Researcher: Which surface does this nanobody cover on its target, a putative thioesterase family domain protein from Micrococcales?

The target is MDRFPEACVERTVEWVDTDASGHQHNSAILRWVEAAEAELFRSLELPDYFPSAPRVQQVINYQAKLWFGQRITATVRIQALGRTSLTMAFQVTSDAGEVAAHGTVTTVHVPNGSTTARPWPEHFVKAVQGS

The starting design is QVQLQESGGGLVQAGGSLRLSCAASGTTSIIPAMGWYRQAPGKEREFVAAILSLGSTNYADSVKGRFTISRDNAKNTVYLQMNSLKPEDTAVYYCAVQTWDWETPRQYVYWGQGTQVTVSS

In silico complex, binder last:
Amino acid sequence: MDRFPEACVERTVEWVDTDASGHQHNSAILRWVEAAEAELFRSLELPDYFPSAPRVQQVINYQAKLWFGQRITATVRIQALGRTSLTMAFQVTSDAGEVAAHGTVTTVHVPNGSTTARPWPEHFVKAVQGS
Amino acid sequence: QVQLQESGGGLVQAGGSLRLSCAASGTTSIIPAMGWYRQAPGKEREFVAAILSLGSTNYADSVKGRFTISRDNAKNTVYLQMNSLKPEDTAVYYCAVQTWDWETPRQYVYWGQGTQVTVSS
């Protein structure tokens, strides 16, 4: 699949996003990535994703510092759709043109009332694959 | 491979205006940042302006209020509207496009070949 869906958001590095050194707190990256993920599934019209897709893995590679007041773009792209799992890749780029972080997030489909992973519904698969 | 097509430079009198364009082709992914740099003879290349994927902008102090950067995401094209031009704006202007390759993964930065802007007094 050559063209999995992408989405992005823009944010400003706020004081709450920085640690005592003035650089971004690790949790800020994840909040921005989650915002981009929310935009992705809103644009695909898949509102059931978040309540039914717990995270099972997150990998974050930090590359550059971000400073209070900088603007960033956080972008997510679906990287792989498994039968019961989904992997998304992300990157965060600043208004200085540097990549601050990149990585992946993996979720599994656990619908309400289930204790185990279940296949994604056909309408979910079609939306993610662009049919 | 991203390819860039720049246009819009030239000679203009002080106080005049020019509009630069740079179209990126060879990618269908979101381009996180696009921008312009310039280099006058005997000087280092310097930042002019950048624009993020959803329209947030950043400008060098020397051009604030006179230059406006914009982008058309459907065409993957970035524009620089240059008003109230001064002789010190004379330089070669370079388009810069910052892409993310999802498979490697890594950033690639593509540079245009440059377009001359000359502002006569």
């Amino acid at each position: 699949m050559d063209r999995f869906p992408e989405a992005c958001v823009e944010r400003t590095v706020e004081w709450v996003d920085t640690d005592a050194s003035g650089h971004q707190h690790n949790s800020a990256i994840l909040r921005w990535v989650e915002a981009a993920e929310a935009e992705l599934f809103r644009s695909l019209e898949l509102p059931d994703y978040f309540p039914s897709a717990p995270r099972v893995q997150q990998v974050i590679n930090y590359q550059a510092k971000l400073w209070f007041g900088q603007r960033i773009t956080a972008t997510v792209r679906i990287q792989a759709l498994g039968r019961t799992s989904l992997t998304m890749a992300f990157q965060v780029t600043s208004d200085a043109g540097e990549v601050a972080a990149h990585g992946t997030v993996t979720t599994v489909h656990v619908p309400n009332g289930s204790t185990t992973a279940r296949p994604w519904p056909e309408h979910f698969v079609k939306a993610v694959q662009g049919s | 491979q991203v390819q860039l097509q720049e246009s819009g430079g030239g000679l203009v009198q002080a106080g005049g205006s020019l509009r630069l364009s740079c179209a990126a082709s060879g990618t269908t992914s979101i381009i996180p940042a696009m921008g312009w740099y310039r280099q006058a003879p005997g000087k280092e290349r310097e930042f002019v302006a950048a624009i993020l994927s959803l329209g947030s902008t950043n400008y060098a102090d020397s051009v604030k209020g006179r230059f406006t950067i914009s982008r058309d995401n459907a065409k993957n094209t970035v524009y620089l509207q240059m008003n109230s031009l001064k002789p010190e704006d004379t330089a070669v202007y370079y388009c810069a496009v910052q892409t993310w390759d999802w498979e490697t993964p890594r950033q690639y930065v593509y540079w245009g070949q440059g377009t001359q802007v000359t502002v006569s007094s």

Modeller: Mainly neighbouring strands, covering target residues 6–10, 71–77 and 89–94, plus the loop from Asp95 to Val99. Numbering is sequential along each chain, including the nanobody. All structures and effects come from computation, with nothing measured experimentally. Each variant is compared with the template, the best design so far.

Researcher: What does A33E+W100M do, in CDR1 and CDR3?

Modeller: Predicted affinity is much lower, with no reliable placement of the binder. Its Ala33 only grazes target Thr93, while Trp100 rests against Gln91, Val99 and His102. Either the added charge or the lost ring could be responsible.

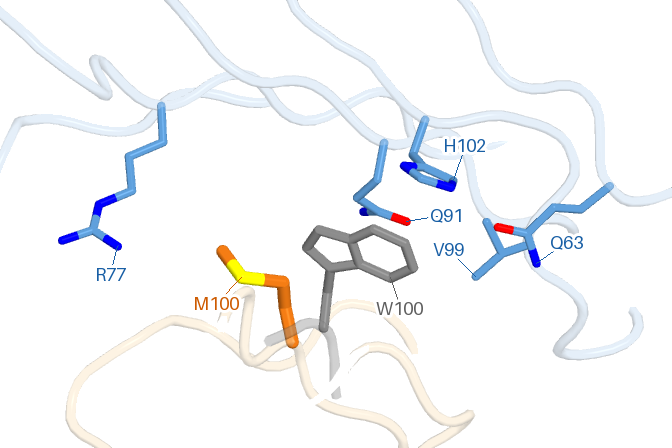
W100M overlaid on the template's pose near target Gln91, Val99 and His102, with the old side chain gray, the new orange and target residues blue. Throughout, dashed lines are the polar contacts of just the one model drawn; the text counts only contacts that most of the models share.

Researcher: And W102V, in CDR3?

Modeller: It gives far lower predicted affinity and an uncertain pose. Trp102 spans two target strands, touching Thr75, Val76, Arg77, Ala89, Phe90 and Gln91. Valine is probably too small to cover that patch.

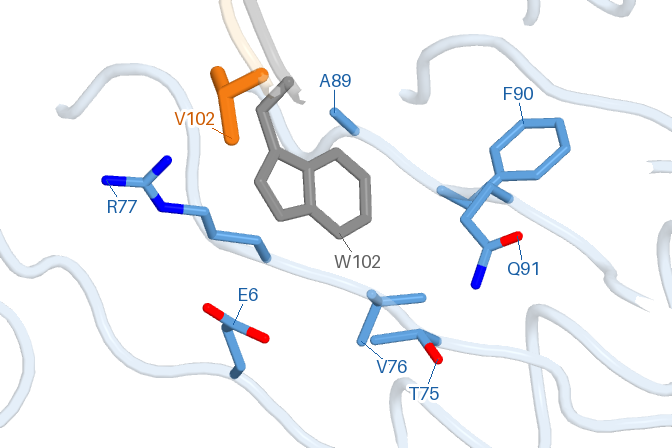
W102V overlaid on the template's pose near target Thr75, Arg77 and Gln91.

Researcher: How does N58L+Q98R fare, in CDR2 and CDR3?

Modeller: Predicted affinity is higher, so this becomes the template. Leu58 lies against target Asp95, as asparagine did. Arg98 keeps glutamine's contact with target Gly97 and adds a hydrogen bond to its backbone. That bond may help, but the edits' contributions cannot be separated.

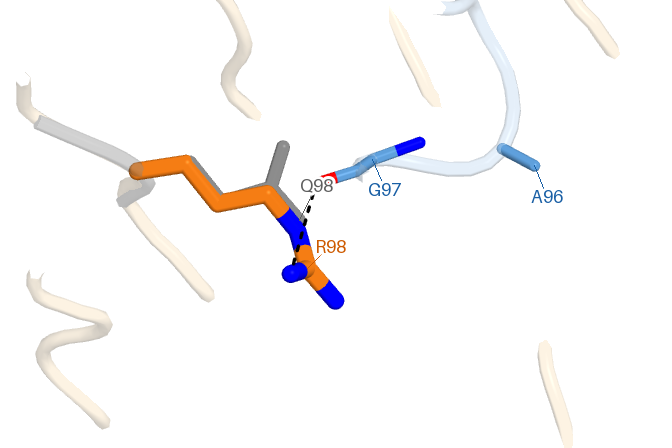
Q98R beside target Ala96 and Gly97.

Researcher: What about Q107W, in CDR3?

Modeller: Much lower predicted affinity, without a dependable pose. Gln107 hydrogen-bonds to the target's Gly97 backbone and leans on Val99. A rigid indole probably cannot reproduce the reach and geometry of that flexible amide.

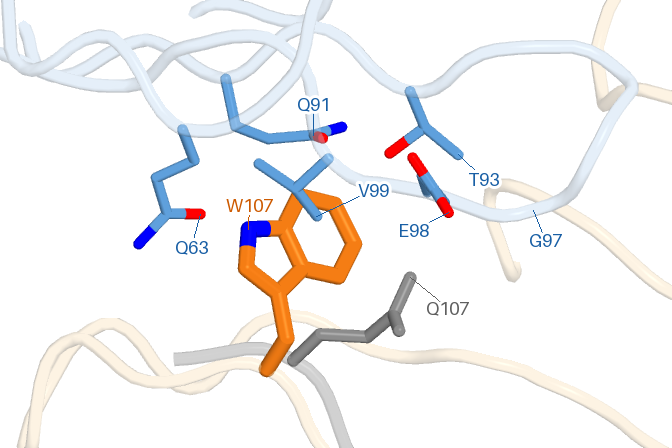
Q107W overlaid on the template's pose near target Gly97 and Val99.

Researcher: Suppose CDR2 carries L52W.

Modeller: Then predicted affinity is far lower, and the placement is unreliable. Leu52 nestles among target Arg71, Ile72 and Asp95, a space that may be too tight for tryptophan.

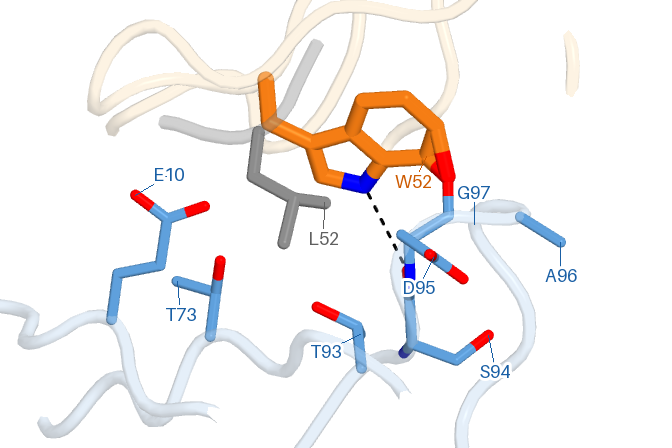
L52W near target Glu10, Thr73 and Asp95.

Researcher: And S53R+S56D, in the same loop?

Modeller: The pair has much lower predicted affinity and no settled pose. Both serines make backbone hydrogen bonds with target Glu10. Ser53 also bonds to Thr73, and Ser56 to Glu10 and Arg71. Arginine could crowd this network, or aspartate could repel Glu10.

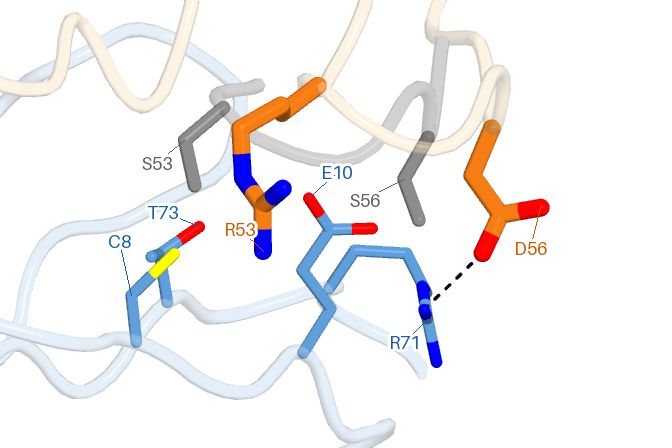
S53R+S56D near target Glu10, Arg71 and Thr73.

Researcher: What happens with R98N?

Modeller: Predicted affinity is higher, and Asn98 joins Leu58 in the template. Asparagine keeps the hydrogen bond to the target's Gly97 backbone but gives up arginine's close packing there. The contacts don't explain the gain, though a shorter side chain may cost less to hold in place.

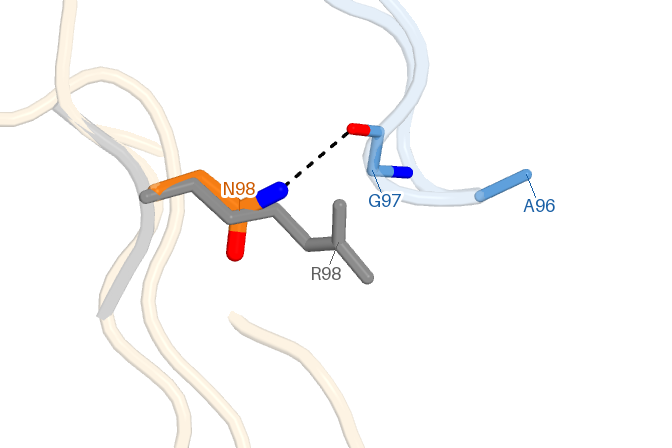
R98N beside target Ala96 and Gly97.

Researcher: What does I30K do in CDR1?

Modeller: It leaves predicted affinity far lower. Ile30 sits against target Glu6, Ala7, Cys8 and Thr75, with a backbone hydrogen bond to Glu6. Lysine only brushes Glu6 and Cys8. In CDR2, Leu52 trades target Arg71 and Thr73 for Ser94, and Ser53 loses its backbone bond to Glu10. Isoleucine's compact, nonpolar shape seems to help seat the neighbouring loop too.

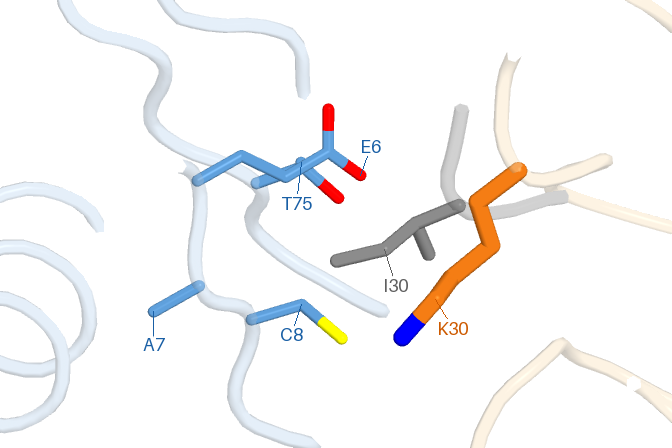
I30K near target Glu6, Ala7, Cys8 and Thr75.

Researcher: And L54H, in CDR2?

Modeller: Again predicted affinity is much lower, with the pose in doubt. Leu54 lies along target Cys8, Val9 and Glu10, making a backbone hydrogen bond with Glu10. Histidine's flat, polar ring probably suits that stretch less well.

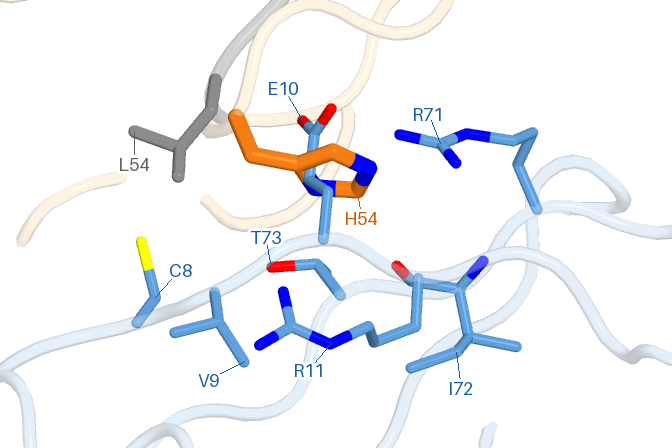
L54H overlaid on the template's pose near target Cys8, Val9 and Glu10.

Researcher: How about I30D+S56N?

Modeller: Far lower predicted affinity, and no trustworthy placement. Aspartate puts negative charge where Ile30 meets target Glu6 and Cys8. Asparagine may be too long for Ser56's bonds to target Glu10 and Arg71. Either could matter.

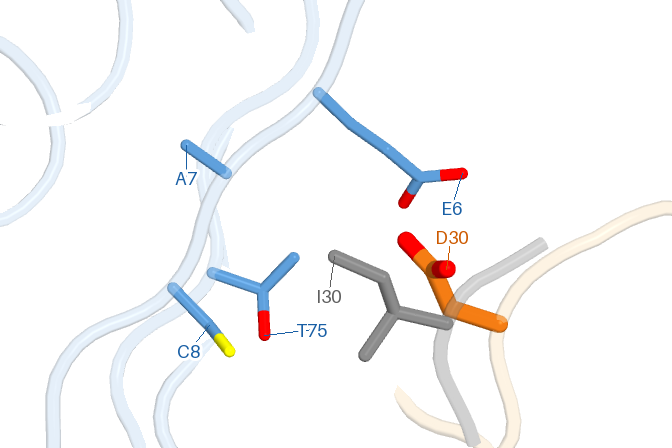
I30D overlaid on the template's pose near target Glu6, Cys8 and Thr75.

Researcher: What comes of S29V+S56A?

Modeller: Predicted affinity ends up much lower, and the pose is unresolved. Ser29, in CDR1, just skims target Glu6. Alanine removes Ser56's hydroxyl beside target Glu10 and Arg71, a plausible cause, although valine's effect is not excluded.

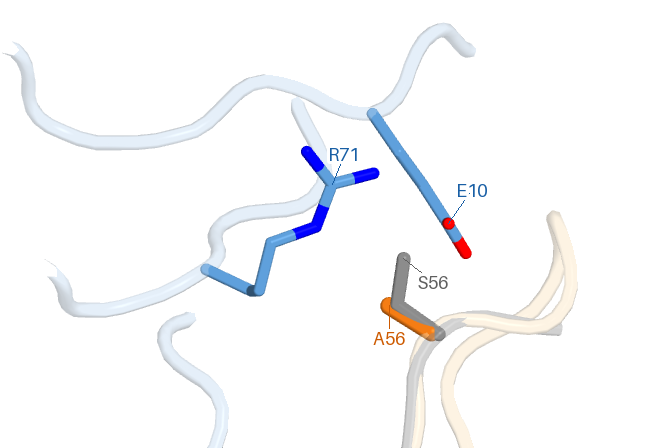
S56A overlaid on the template's pose near target Glu10 and Arg71.

Researcher: And L54D?

Modeller: This variant has far lower predicted affinity and no reliable pose. It replaces leucine's nonpolar contact along target Cys8 and Val9 with an acid near Glu10. Together with histidine, it suggests that this spot prefers a hydrophobic side chain.

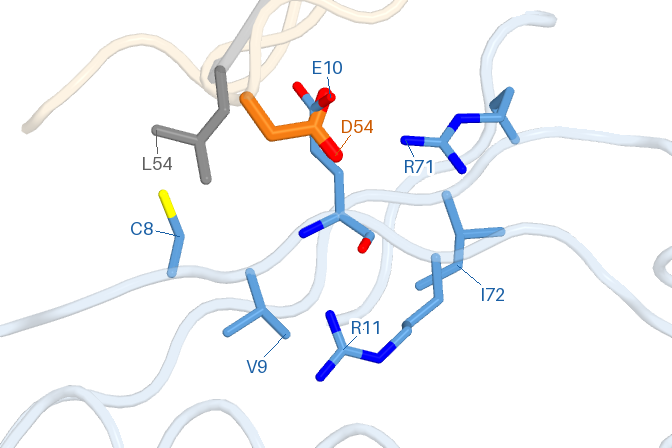
L54D overlaid on the template's pose near target Cys8, Val9 and Glu10.

Researcher: What about I30L+A33V, both in CDR1?

Modeller: Predicted affinity is lower. Leu30 keeps the backbone bond to target Glu6 but lies closely against only Cys8. Val33 lightly touches target Thr93, Ser94 and Gly97. Meanwhile Leu52 loses target Thr73, and Trp102 loses Val76. Isoleucine's branching may matter, but valine could also shift the fit.

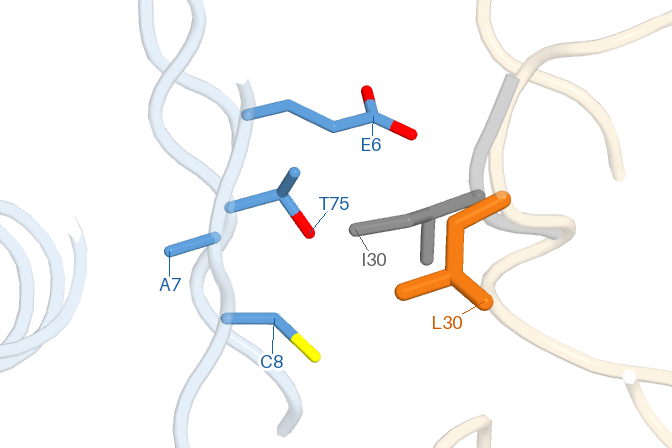
I30L near target Glu6, Ala7, Cys8 and Thr75.

Researcher: How does I30Y+N98F compare?

Modeller: It is much lower in predicted affinity, with an uncertain placement. Tyrosine may overfill Ile30's site by target Cys8 and Thr75, and phenylalanine has no side-chain donor to replace Asn98's bond to the target's Gly97 backbone.

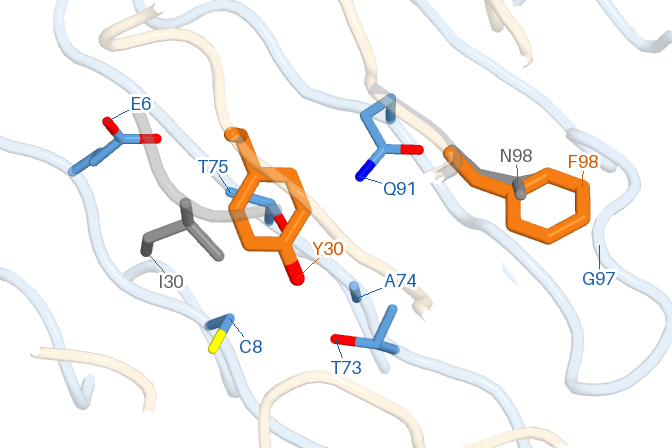
I30Y+N98F overlaid on the template's pose near target Cys8, Thr75 and Gly97.

Researcher: And W100Q+Q107F?

Modeller: Predicted affinity is far lower, and no pose is dependable. Trp100's ring leaves target Gln91, Val99 and His102, and Gln107's amide leaves Gly97. Moving the aromatic group to a different position apparently does not compensate.

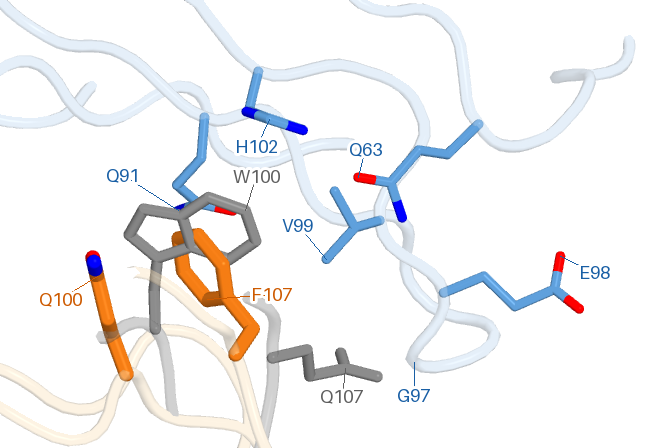
W100Q+Q107F overlaid on the template's pose near target Gly97, Val99 and His102.

Researcher: What does S53P do?

Modeller: It yields much lower predicted affinity and a doubtful pose. Ser53 hydrogen-bonds to target Thr73 and, through backbone, to Glu10. Proline lacks both a hydroxyl and a backbone NH, and may also distort CDR2.

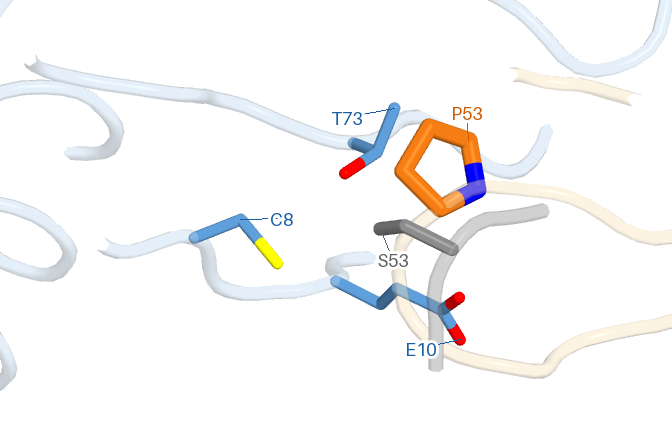
S53P overlaid on the template's pose near target Cys8, Glu10 and Thr73.

Researcher: And L58F?

Modeller: Predicted affinity is far lower here too. Phenylalanine keeps leucine's contact with target Asp95 and reaches Arg71, but Leu52 loses Arg71, Ile72 and Thr73. The ring seems to gain its contact at that neighbour's expense.

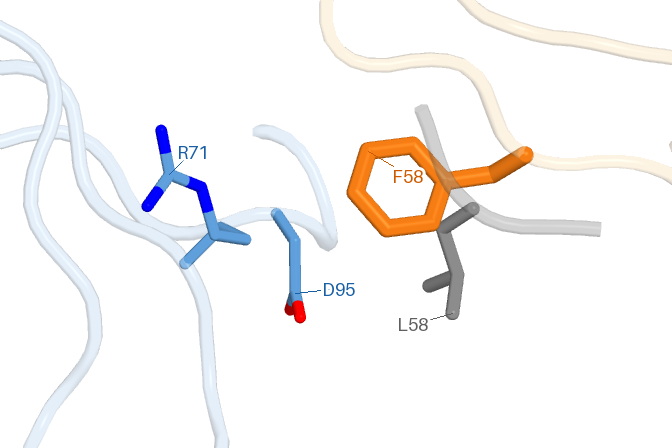
L58F beside target Arg71 and Asp95.

Researcher: What about L54M+Q107F?

Modeller: The result is much lower predicted affinity, without a reliable placement. Methionine stays hydrophobic but lacks Leu54's branched shape against target Cys8 and Val9. Phenylalanine cannot make Gln107's bond to target Gly97. Neither edit can be blamed alone.

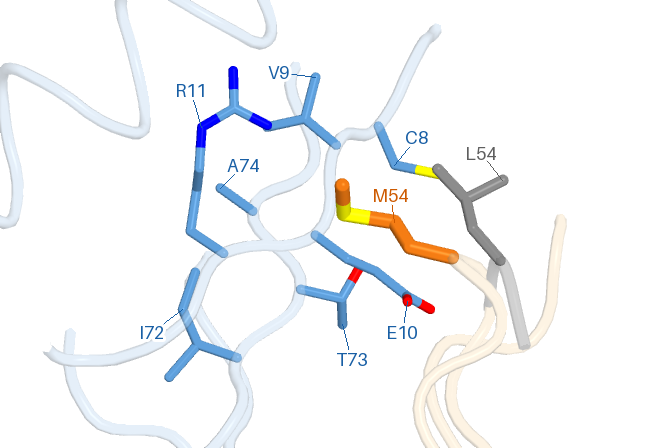
L54M overlaid on the template's pose near target Cys8, Val9 and Glu10.

Researcher: Which design is best overall?

Modeller: The one carrying N58L+Q98N relative to the start. Its predicted affinity is much higher than the starting design's, and its interface is modelled with confidence.

Its sequence is QVQLQESGGGLVQAGGSLRLSCAASGTTSIIPAMGWYRQAPGKEREFVAAILSLGSTLYADSVKGRFTISRDNAKNTVYLQMNSLKPEDTAVYYCAVNTWDWETPRQYVYWGQGTQVTVSS

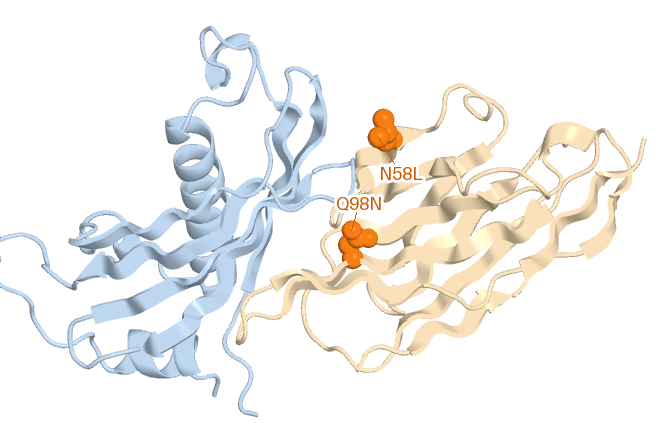
The final complex, with the target pale blue, the binder pale orange and side chains that differ from the start as orange spheres.

Researcher: So what does this target want from a binder?

Modeller: The predictions favor compact hydrophobic side chains along the target's strands: binder Ile30 by Glu6 to Cys8, Leu54 by Cys8 to Glu10, and Leu52 by Arg71 to Thr73. Binder Ser53, Gly55 and Ser56 form a small-residue hydrogen-bond network around target Glu10. Trp102 supplies a broad ring across two strands, and Trp100 covers target Val99 and His102, though it is only replaced alongside other edits. At the target's loop, the predictions favor amides at binder positions 98 and 107 for the Gly97 backbone, and leucine over phenylalanine at 58, beside Asp95. They disfavor charge at 30 or 54, bulky rings at 52, 58 or 107, proline at 53, and shrinking Trp102 to valine.